The target is Mediator complex subunit 29 from Naegleria.

Target sequence: MSSSNPSTTAIDGSSSTPQPQNFSNHVENLDLRYLSLVKSIGKIAKDATNPNTNQDSNIEELKKNYEMFETACDNMYLFLANAKQDAIVLSLKKQQQQHHQQ

Starting minibinder sequence: MSSDKKKFLKTQVNFQLTIAKVIKKKKPDNPEAKELIDELKEVEKEIDDEDEDPEVIFMKVVKLFRKIMKQFFGGNVDEFIEELAELFKKKQ

Structure prediction before any mutation:
């Protein structure tokens, strides 16, 4: 009820193998999280030579971006592992259908 | 595929090389820093290869950065922040 899209439930693509758009979405998210993390590191490095700047918000942002980056990496790894498994299953079914099928 | 994508990937590889080289300077006997530098140089060559898929190269760039983060301070963010600030103090 809190969200209009209860994304905790099934992905309704019952026969969907991993699709390019799902891969592209993960790449876009990874790109975003990677770039945000790199920018956070750059801010800390830039300000490290001058104590006039308060680094507290930069450090907090870095910690947050690092957590998001790690999550994005884990999500991509899981996506790729599932896609590899699906490809193997499809190859076996196709081989069975061509040779002995029924 | 696009020259913008190549520029982005080269910028990321150069950024990571800078970090890895500073790590190697601080810890010259650390084989992990040398391995990272070698792997990053391999990816740099792949960016110039017209046959390589930019998204595949980007996944390698991300994987290597994750390795930098983990190996640099063992997954401890506070320690990474302190090491990074020290490494980027303009050397002086």
């Amino acid at each position: 009820m809190s969200s209009s899209n209860p994304s905790t439930t099934a992905i309704d693509g019952s026969s969907s193998t991993p699709q390019p758009q799902n891969f592209s979405n993960h790449v876009e998210n990874l790109d975003l999280r990677y770039l945000s993390l790199v920018k956070s590191i750059g801010k800390i490095a830039k300000d490290a030579t001058n104590p006039n700047t308060n680094q507290d918000s930069n450090i907090e942002e870095l910690k947050k971006n690092y957590e998001m980056f790690e999550t994005a990496c884990d999500n991509m790894y899981l996506f790729l592992a599932n896609a590899k498994q699906d490809a193997i299953v499809l190859s076996l079914k196709k081989q069975q259908q061509q040779h002995h099928q029924q | 595929m696009s020259s913008d994508k190549k520029k982005f990937l080269k910028t990321q590889v150069n950024f990571q090389l800078t970090i890895a080289k500073v790590i190697k300077k601080k810890k010259p006997d650390n084989p992990e820093a040398k391995e990272l530098i070698d792997e990053l140089k391999e990816v740099e060559k792949e960016i110039d290869d017209e046959d390589e898929d930019p998204e595949v190269i980007f996944m390698k760039v991300v994987k290597l950065f994750r390795k930098i983060m983990k190996q640099f301070f063992g997954g401890n963010v506070d320690e990474f922040i302190e090491e990074l600030a020290e490494l980027f103090k303009k050397k002086q």

All structures and binding outcomes here are computational predictions, and none has been measured.

Predicted affinity for the target after M69Q is greatly reduced. In the starting design, Met69 on binder helix 3 lies against target Leu37 and Tyr66, whereas the glutamine variant cannot be placed on the target with confidence. The two side chains are similar in length, so the likely difficulty is burying a polar amide among hydrophobic neighbours. The starting sequence remains the working design.

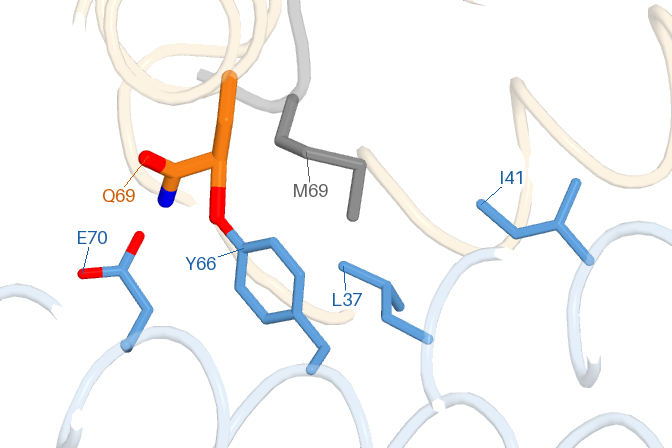
M69Q, with the old side chain in gray, the new one in orange, and target Leu37, Ile41, Tyr66 and Glu70 in blue. The close-ups each come from a single predicted structure, whose polar contacts are dashed; the description keeps to bonds found in a majority of the models.

Variant F65W+F88Y leads to a large loss of predicted affinity and is discarded. Binder Phe65, on helix 3, sits among target Tyr34, Leu37, Val38 and Phe69, while Phe88, on helix 4, touches target Ala45. With both mutations, no reliable binding mode emerges. Tryptophan may be too bulky for so enclosed a site, although this variant does not separate the two changes.

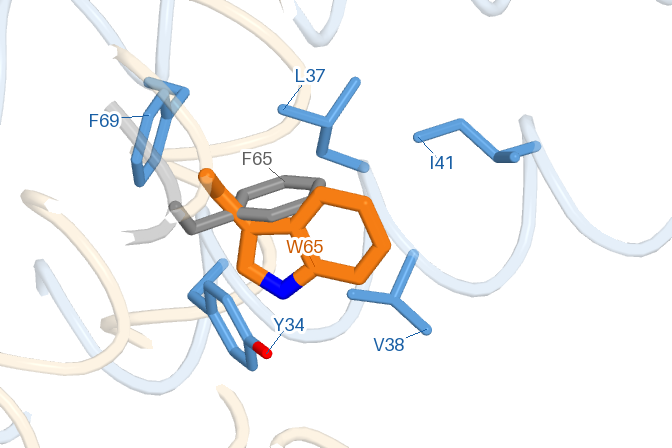
F65W, superimposed on the earlier design's pose, with target Tyr34, Leu37, Val38, Ile41 and Phe69.

The E55L form of the binder is predicted to grip the target more tightly. Glu55, on binder helix 3, rests against target Phe23, and leucine keeps that contact while also reaching Val27. Both partners are nonpolar, so a hydrocarbon side chain probably suits them better than a carboxylate, which is costly to remove from water. This variant becomes the working design.

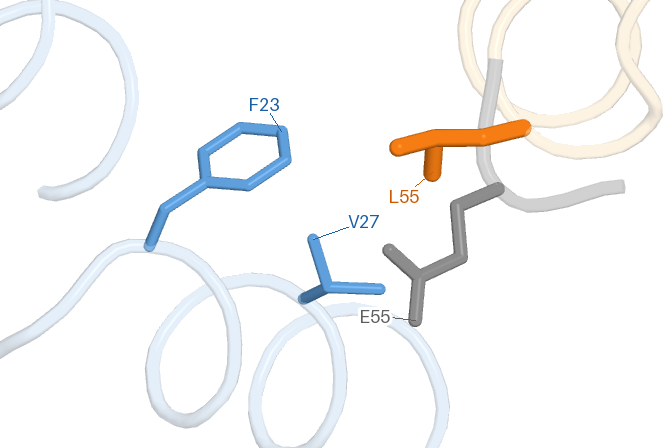
E55L beside target Phe23 and Val27.

Relative to the working design, K70R+F88Y gives a better predicted binder. Lys70 on binder helix 3 has no stable partner, but arginine forms a salt bridge with target Glu70. On helix 4, Tyr88 retains the contact with target Ala45 and extends to Lys46 and Thr49. Either change could account for the gain, and both are carried forward. That Tyr88 is accommodated here also points to Trp65 as the likelier cause of the loss with F65W+F88Y.

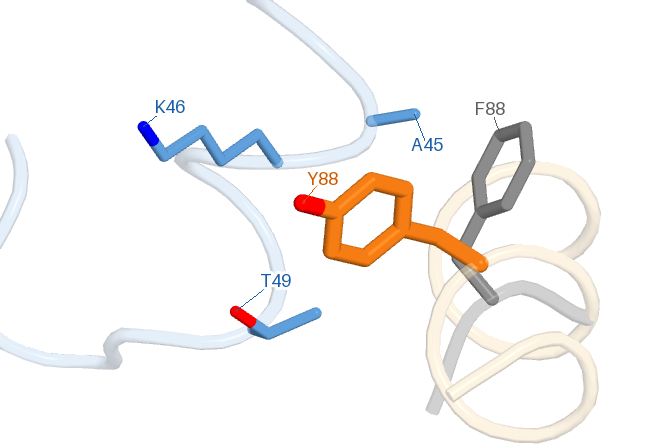
F88Y with target Ala45, Lys46 and Thr49.

Given I19L+F65L+A85I, the binder is expected to bind the target better. On helix 1, Ile19 only grazes target Ile41, whereas Leu19 settles against it. Binder Leu65 keeps target Tyr34, Leu37 and Phe69 but gives up Val38 and Ile41. On helix 4, Ile85 adds target Ile44 to the Ala48 contact made by alanine. Meanwhile, binder Tyr88 loses target Lys46 and Thr49, and binder Lys89 also loses Thr49. A better distribution of hydrophobic bulk may outweigh these losses, though no single mutation can be credited. All three enter the working design.

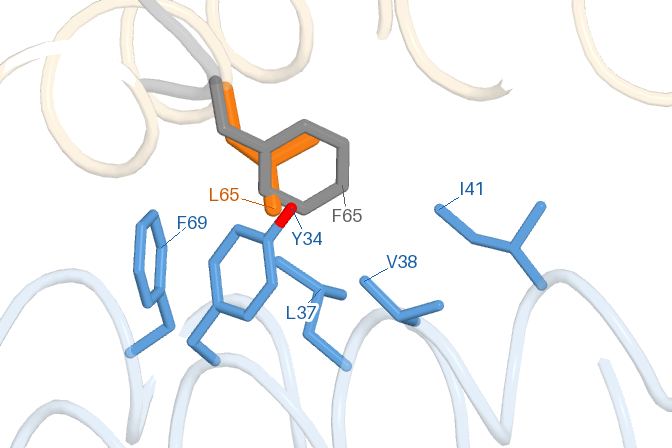
F65L among target Tyr34, Leu37, Val38, Ile41 and Phe69.

After D4A, the computed affinity is about the same. Position 4 lies on binder helix 1, and neither aspartate nor alanine makes a lasting contact with the target there, which is consistent with the charge mattering little for binding. The working design keeps Asp4.

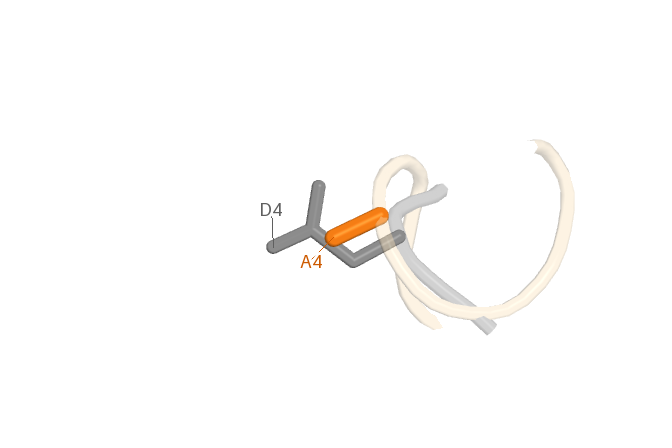
D4A, with no target residue near enough to be drawn.

Modelled affinity after F15E+R66K+D78N is reduced, and the variant is set aside. Phe15 on binder helix 1 covers target Val38 and Ile41, and glutamate holds neither. On helix 3, Lys66 still lies along target Phe69, Glu70 and Cys73, but lacks the salt bridges that arginine makes with Glu70 and Asp74. Position 78 on helix 4, previously without a partner, now brushes target Ile59, and binder Met69 loses target Ile41. Both a charge facing a hydrophobic patch and the loss of arginine's broad guanidinium group, which can span two carboxylates, are plausible causes.

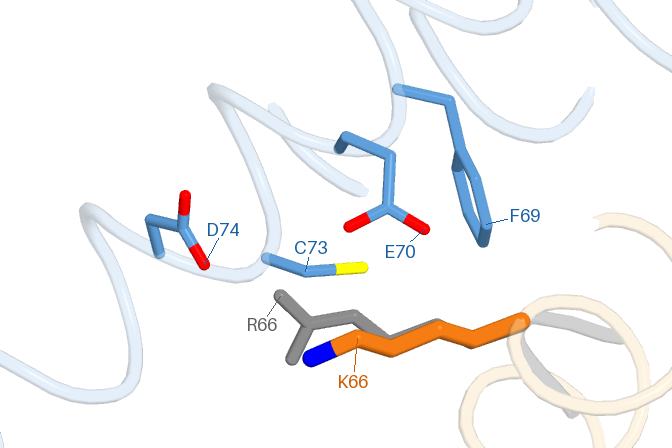
R66K with target Phe69, Glu70, Cys73 and Asp74.

Variant F58I+Y88M brings a large loss in predicted affinity. Phe58 on binder helix 3 leans on target Asp31 and Tyr34, whereas isoleucine makes no persistent contact. Nearby, binder Leu55 loses target Val27, and binder Met59 loses target Met76. Met88 touches target Ala45, as tyrosine does. The β-branched isoleucine may disturb the seating of this stretch of helix 3, but a cost from removing the ring at position 88 cannot be excluded. Neither mutation is kept.

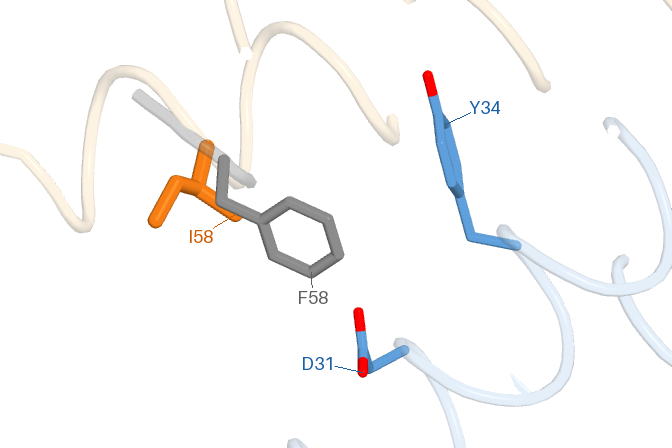
F58I beside target Asp31 and Tyr34.

The Q16R+R70K form is predicted to hold the target far less tightly and is dropped. In the working design, Gln16 on helix 1 hydrogen-bonds to target Tyr34, and Arg70 pairs with target Glu70. The variant has no dependable bound structure in which to follow these contacts. Since earlier designs dock with Lys70, suspicion falls on Arg16, whose length and charge may be unsuitable beside Tyr34, although its effect is not isolated.

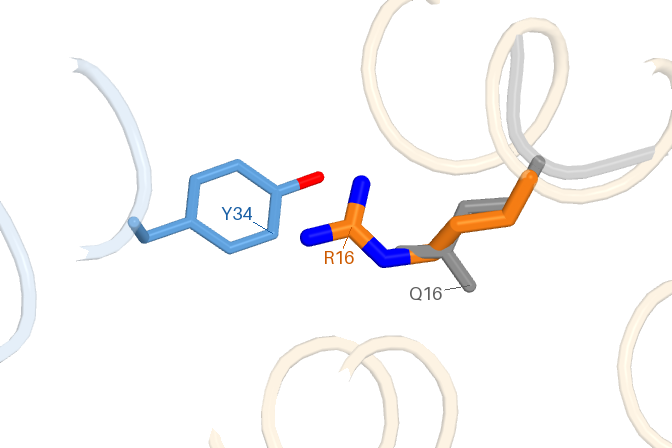
Q16R, superimposed on the earlier design's pose, with target Tyr34.

Compared with the working design, M69D+K89W makes a much poorer predicted binder. Binder Met69 is surrounded by target Leu37, Ile41 and Tyr66, and Lys89 on helix 4 touches target Ala48. After the mutations, the binder's placement is uncertain. The result echoes M69Q and suggests that this hydrophobic site tolerates polar groups badly, though the bulky Trp89 may contribute. Both mutations are rejected.

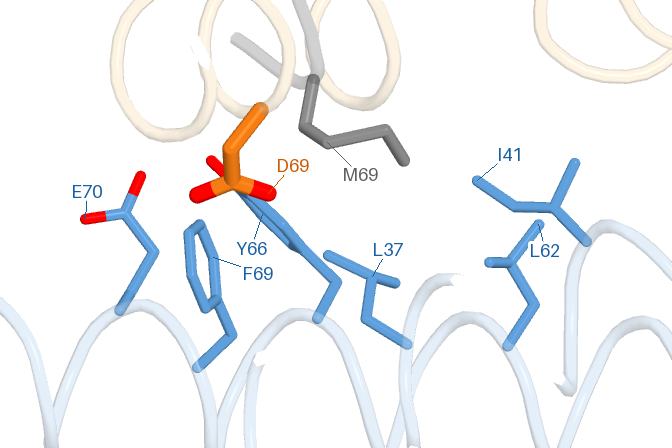
M69D, superimposed on the earlier design's pose, with target Leu37, Ile41, Leu62, Tyr66, Phe69 and Glu70.

If the binder receives V62L+D78Q, it is expected to bind far worse. Val62 on helix 3 contacts target Phe69, and leucine adds Leu30 and Tyr34. Binder Gln78 just reaches target Ile59, where aspartate has no stable contact. These contacts do not explain the loss. Crowding by the larger leucine is one possibility, since touching more residues need not mean fitting better. The working design is unchanged.

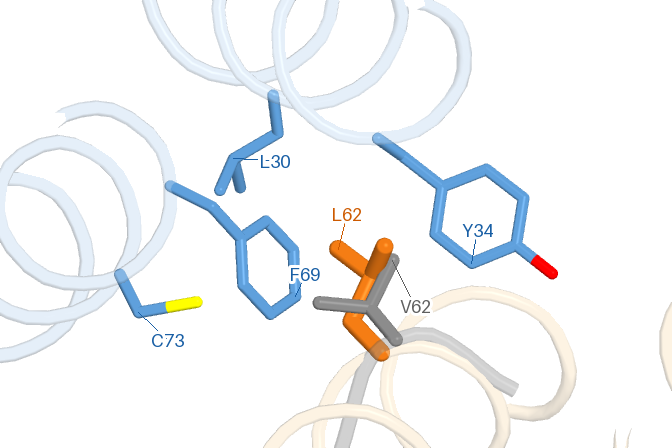
V62L among target Leu30, Tyr34, Phe69 and Cys73.

After V61I+F72M, predicted affinity is essentially the same. Both positions are on binder helix 3. Isoleucine at 61 meets target Tyr34 just as valine does, and neither phenylalanine nor methionine at 72 engages the target consistently. These substitutions appear to preserve the interface without adding to it, and they are not adopted.

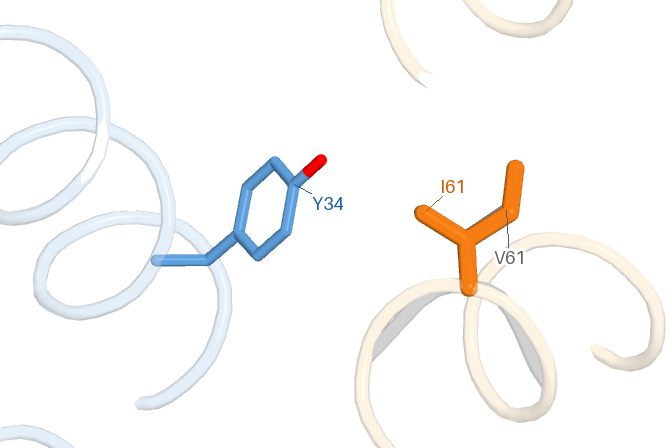
V61I beside target Tyr34.

Computed affinity following V61F+F73L is reduced. Binder position 61 still contacts only target Tyr34, despite its greater size. Phe73 on helix 3 spans target Leu62, Lys63 and Tyr66, but leucine retains Tyr66 alone, and binder Met59 also loses target Met76. The shorter reach at 73 is a reasonable explanation, although strain from a ring at 61 is also possible. Val61 and Phe73 stay.

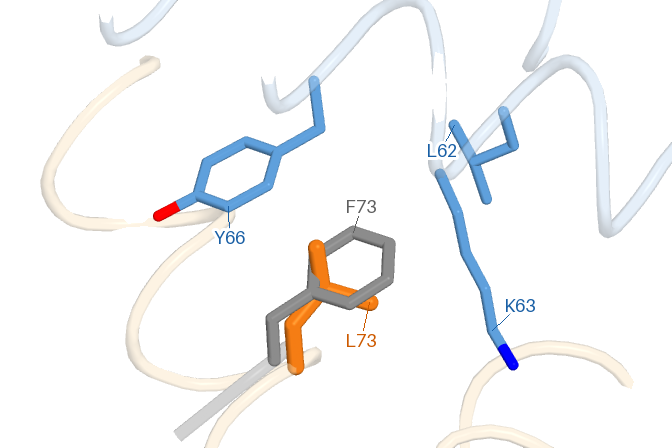
F73L with target Leu62, Lys63 and Tyr66.

Variant F58N yields approximate parity in predicted affinity and does not replace the working design. The binder exchanges the packing of Phe58 against target Asp31 and Tyr34 for a hydrogen bond to Asp31, which may compensate for the missing ring. An aromatic residue thus seems dispensable here, so its absence alone is unlikely to explain F58I+Y88M. Binder Met59 again loses target Met76, suggesting that this contact is not decisive either.

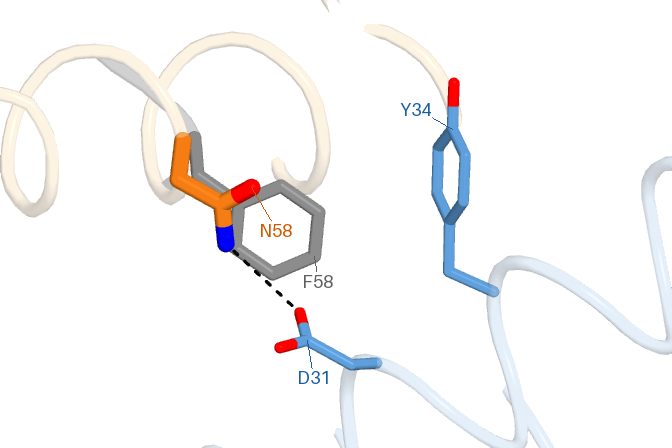
F58N beside target Asp31 and Tyr34.

The R70M+I81Y form has a much weaker predicted grip on the target and is not retained. Binder Met70 cannot make arginine's salt bridge with target Glu70 and only skims Tyr66. On helix 4, Tyr81 keeps isoleucine's contacts with target Ile44 and Ile59 and adds Gln55. Its neighbours change partners: binder Phe80 gains target Leu62, and target Ile44 passes from binder Ile85 to Leu84. The large ring may displace helix 4, but that cost cannot be separated from the lost charge pair.

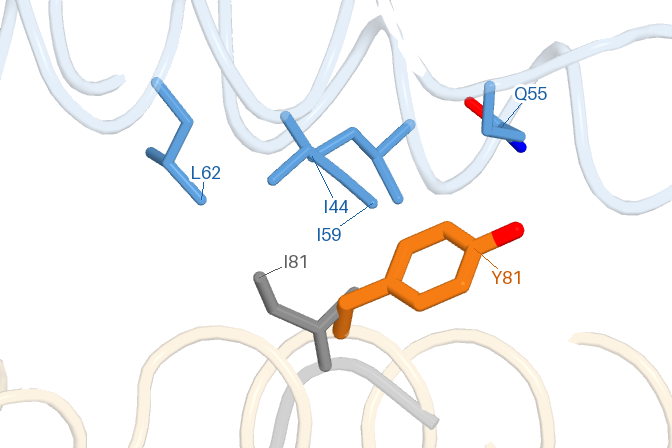
I81Y among target Ile44, Gln55, Ile59 and Leu62.

Relative to the working design, F15L+V77L produces a better predicted binder, and both mutations are carried forward. Binder Leu15 keeps target Val38 but lacks phenylalanine's contact with Ile41. On helix 4, Val77 has no regular partner, whereas leucine reaches target Lys63, presumably along the hydrocarbon part of its side chain. This added packing may supply the gain, while leucine at 15, unlike glutamate, preserves a hydrophobic surface. Their separate contributions are unknown.

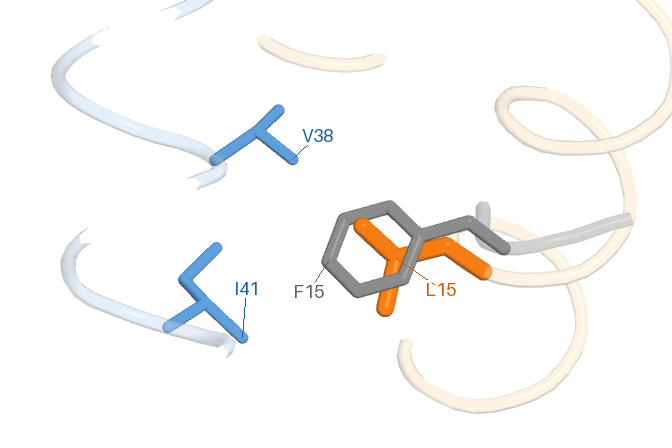
F15L with target Val38 and Ile41.

With L19I+I81E+L84I, the binder is expected to bind far worse, so the working design stands. Binder Ile19 loses leucine's contact with target Ile41, although Ile84 on helix 4 now rests against that residue, which Leu84 only grazes. Glu81 replaces packing against target Ile44 and Ile59 with marginal contacts to Ile44 and Gln55. Binder Ile85 also loses target Ile44 and Gln55, while binder Phe80 gains target Leu62. A carboxylate facing two isoleucines probably loosens helix 4, and the other mutations may add to the loss.

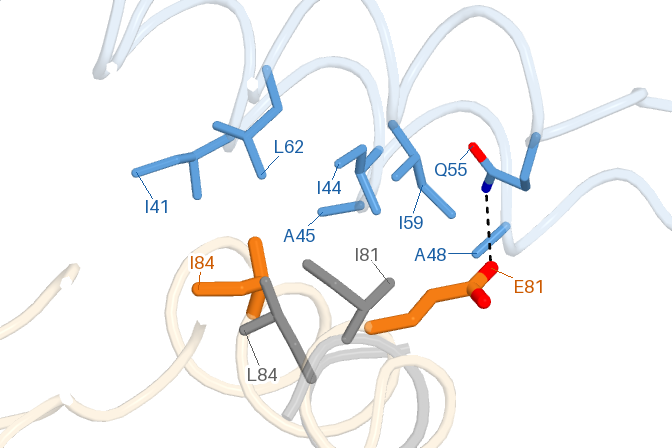
I81E+L84I with target Ile41, Ile44, Ala45, Ala48, Gln55, Ile59 and Leu62.

The best design overall carries F15L+I19L+E55L+F65L+K70R+V77L+A85I+F88Y. It is predicted to bind far better than the starting design, and its interface is modelled with confidence.

Final sequence: MSSDKKKFLKTQVNLQLTLAKVIKKKKPDNPEAKELIDELKEVEKEIDDEDEDPLVIFMKVVKLLRKIMRQFFGGNLDEFIEELIELYKKKQ

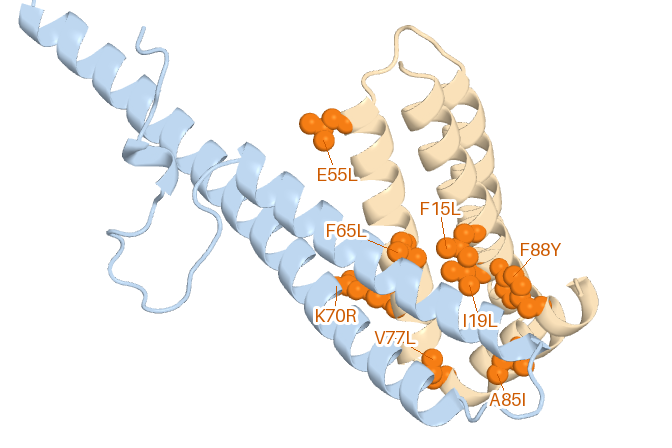
The final complex, with the target in pale blue, the binder in pale orange, and side chains that differ from the start as orange spheres.

For this target, the predictions favor a closely fitted hydrophobic surface across binder helices 1, 3 and 4. At its centre, binder Val62, Leu65 and Met69 cover target Leu30, Tyr34, Leu37, Ile41, Tyr66 and Phe69 with nonpolar side chains of moderate size. Helix 3 extends this surface with Leu55 against target Phe23 and Val27, and with the ring of Phe73 across target Leu62, Lys63 and Tyr66. On helix 1, leucines at 15 and 19 meet target Val38 and Ile41. On helix 4, aliphatic residues at 77, 81 and 85 cover target Lys63, Ile59, Ile44 and Ala48, with Tyr88 over target Ala45.

The favored polar residues have specific partners: binder Gln12 and Gln16 hydrogen-bond to target Tyr34, and arginines at 66 and 70 face the target's acidic patch of Glu70 and Asp74. Binder position 58 accepts either phenylalanine or a hydrogen-bonding asparagine. The predictions argue most directly against a polar residue at binder position 69. On the less certain evidence of combined mutations, they also disfavor acidic residues at 15 and 81, larger side chains at 62, 65 and 81, isoleucine at 58, a smaller residue at 73, and replacement of Gln16 or either arginine.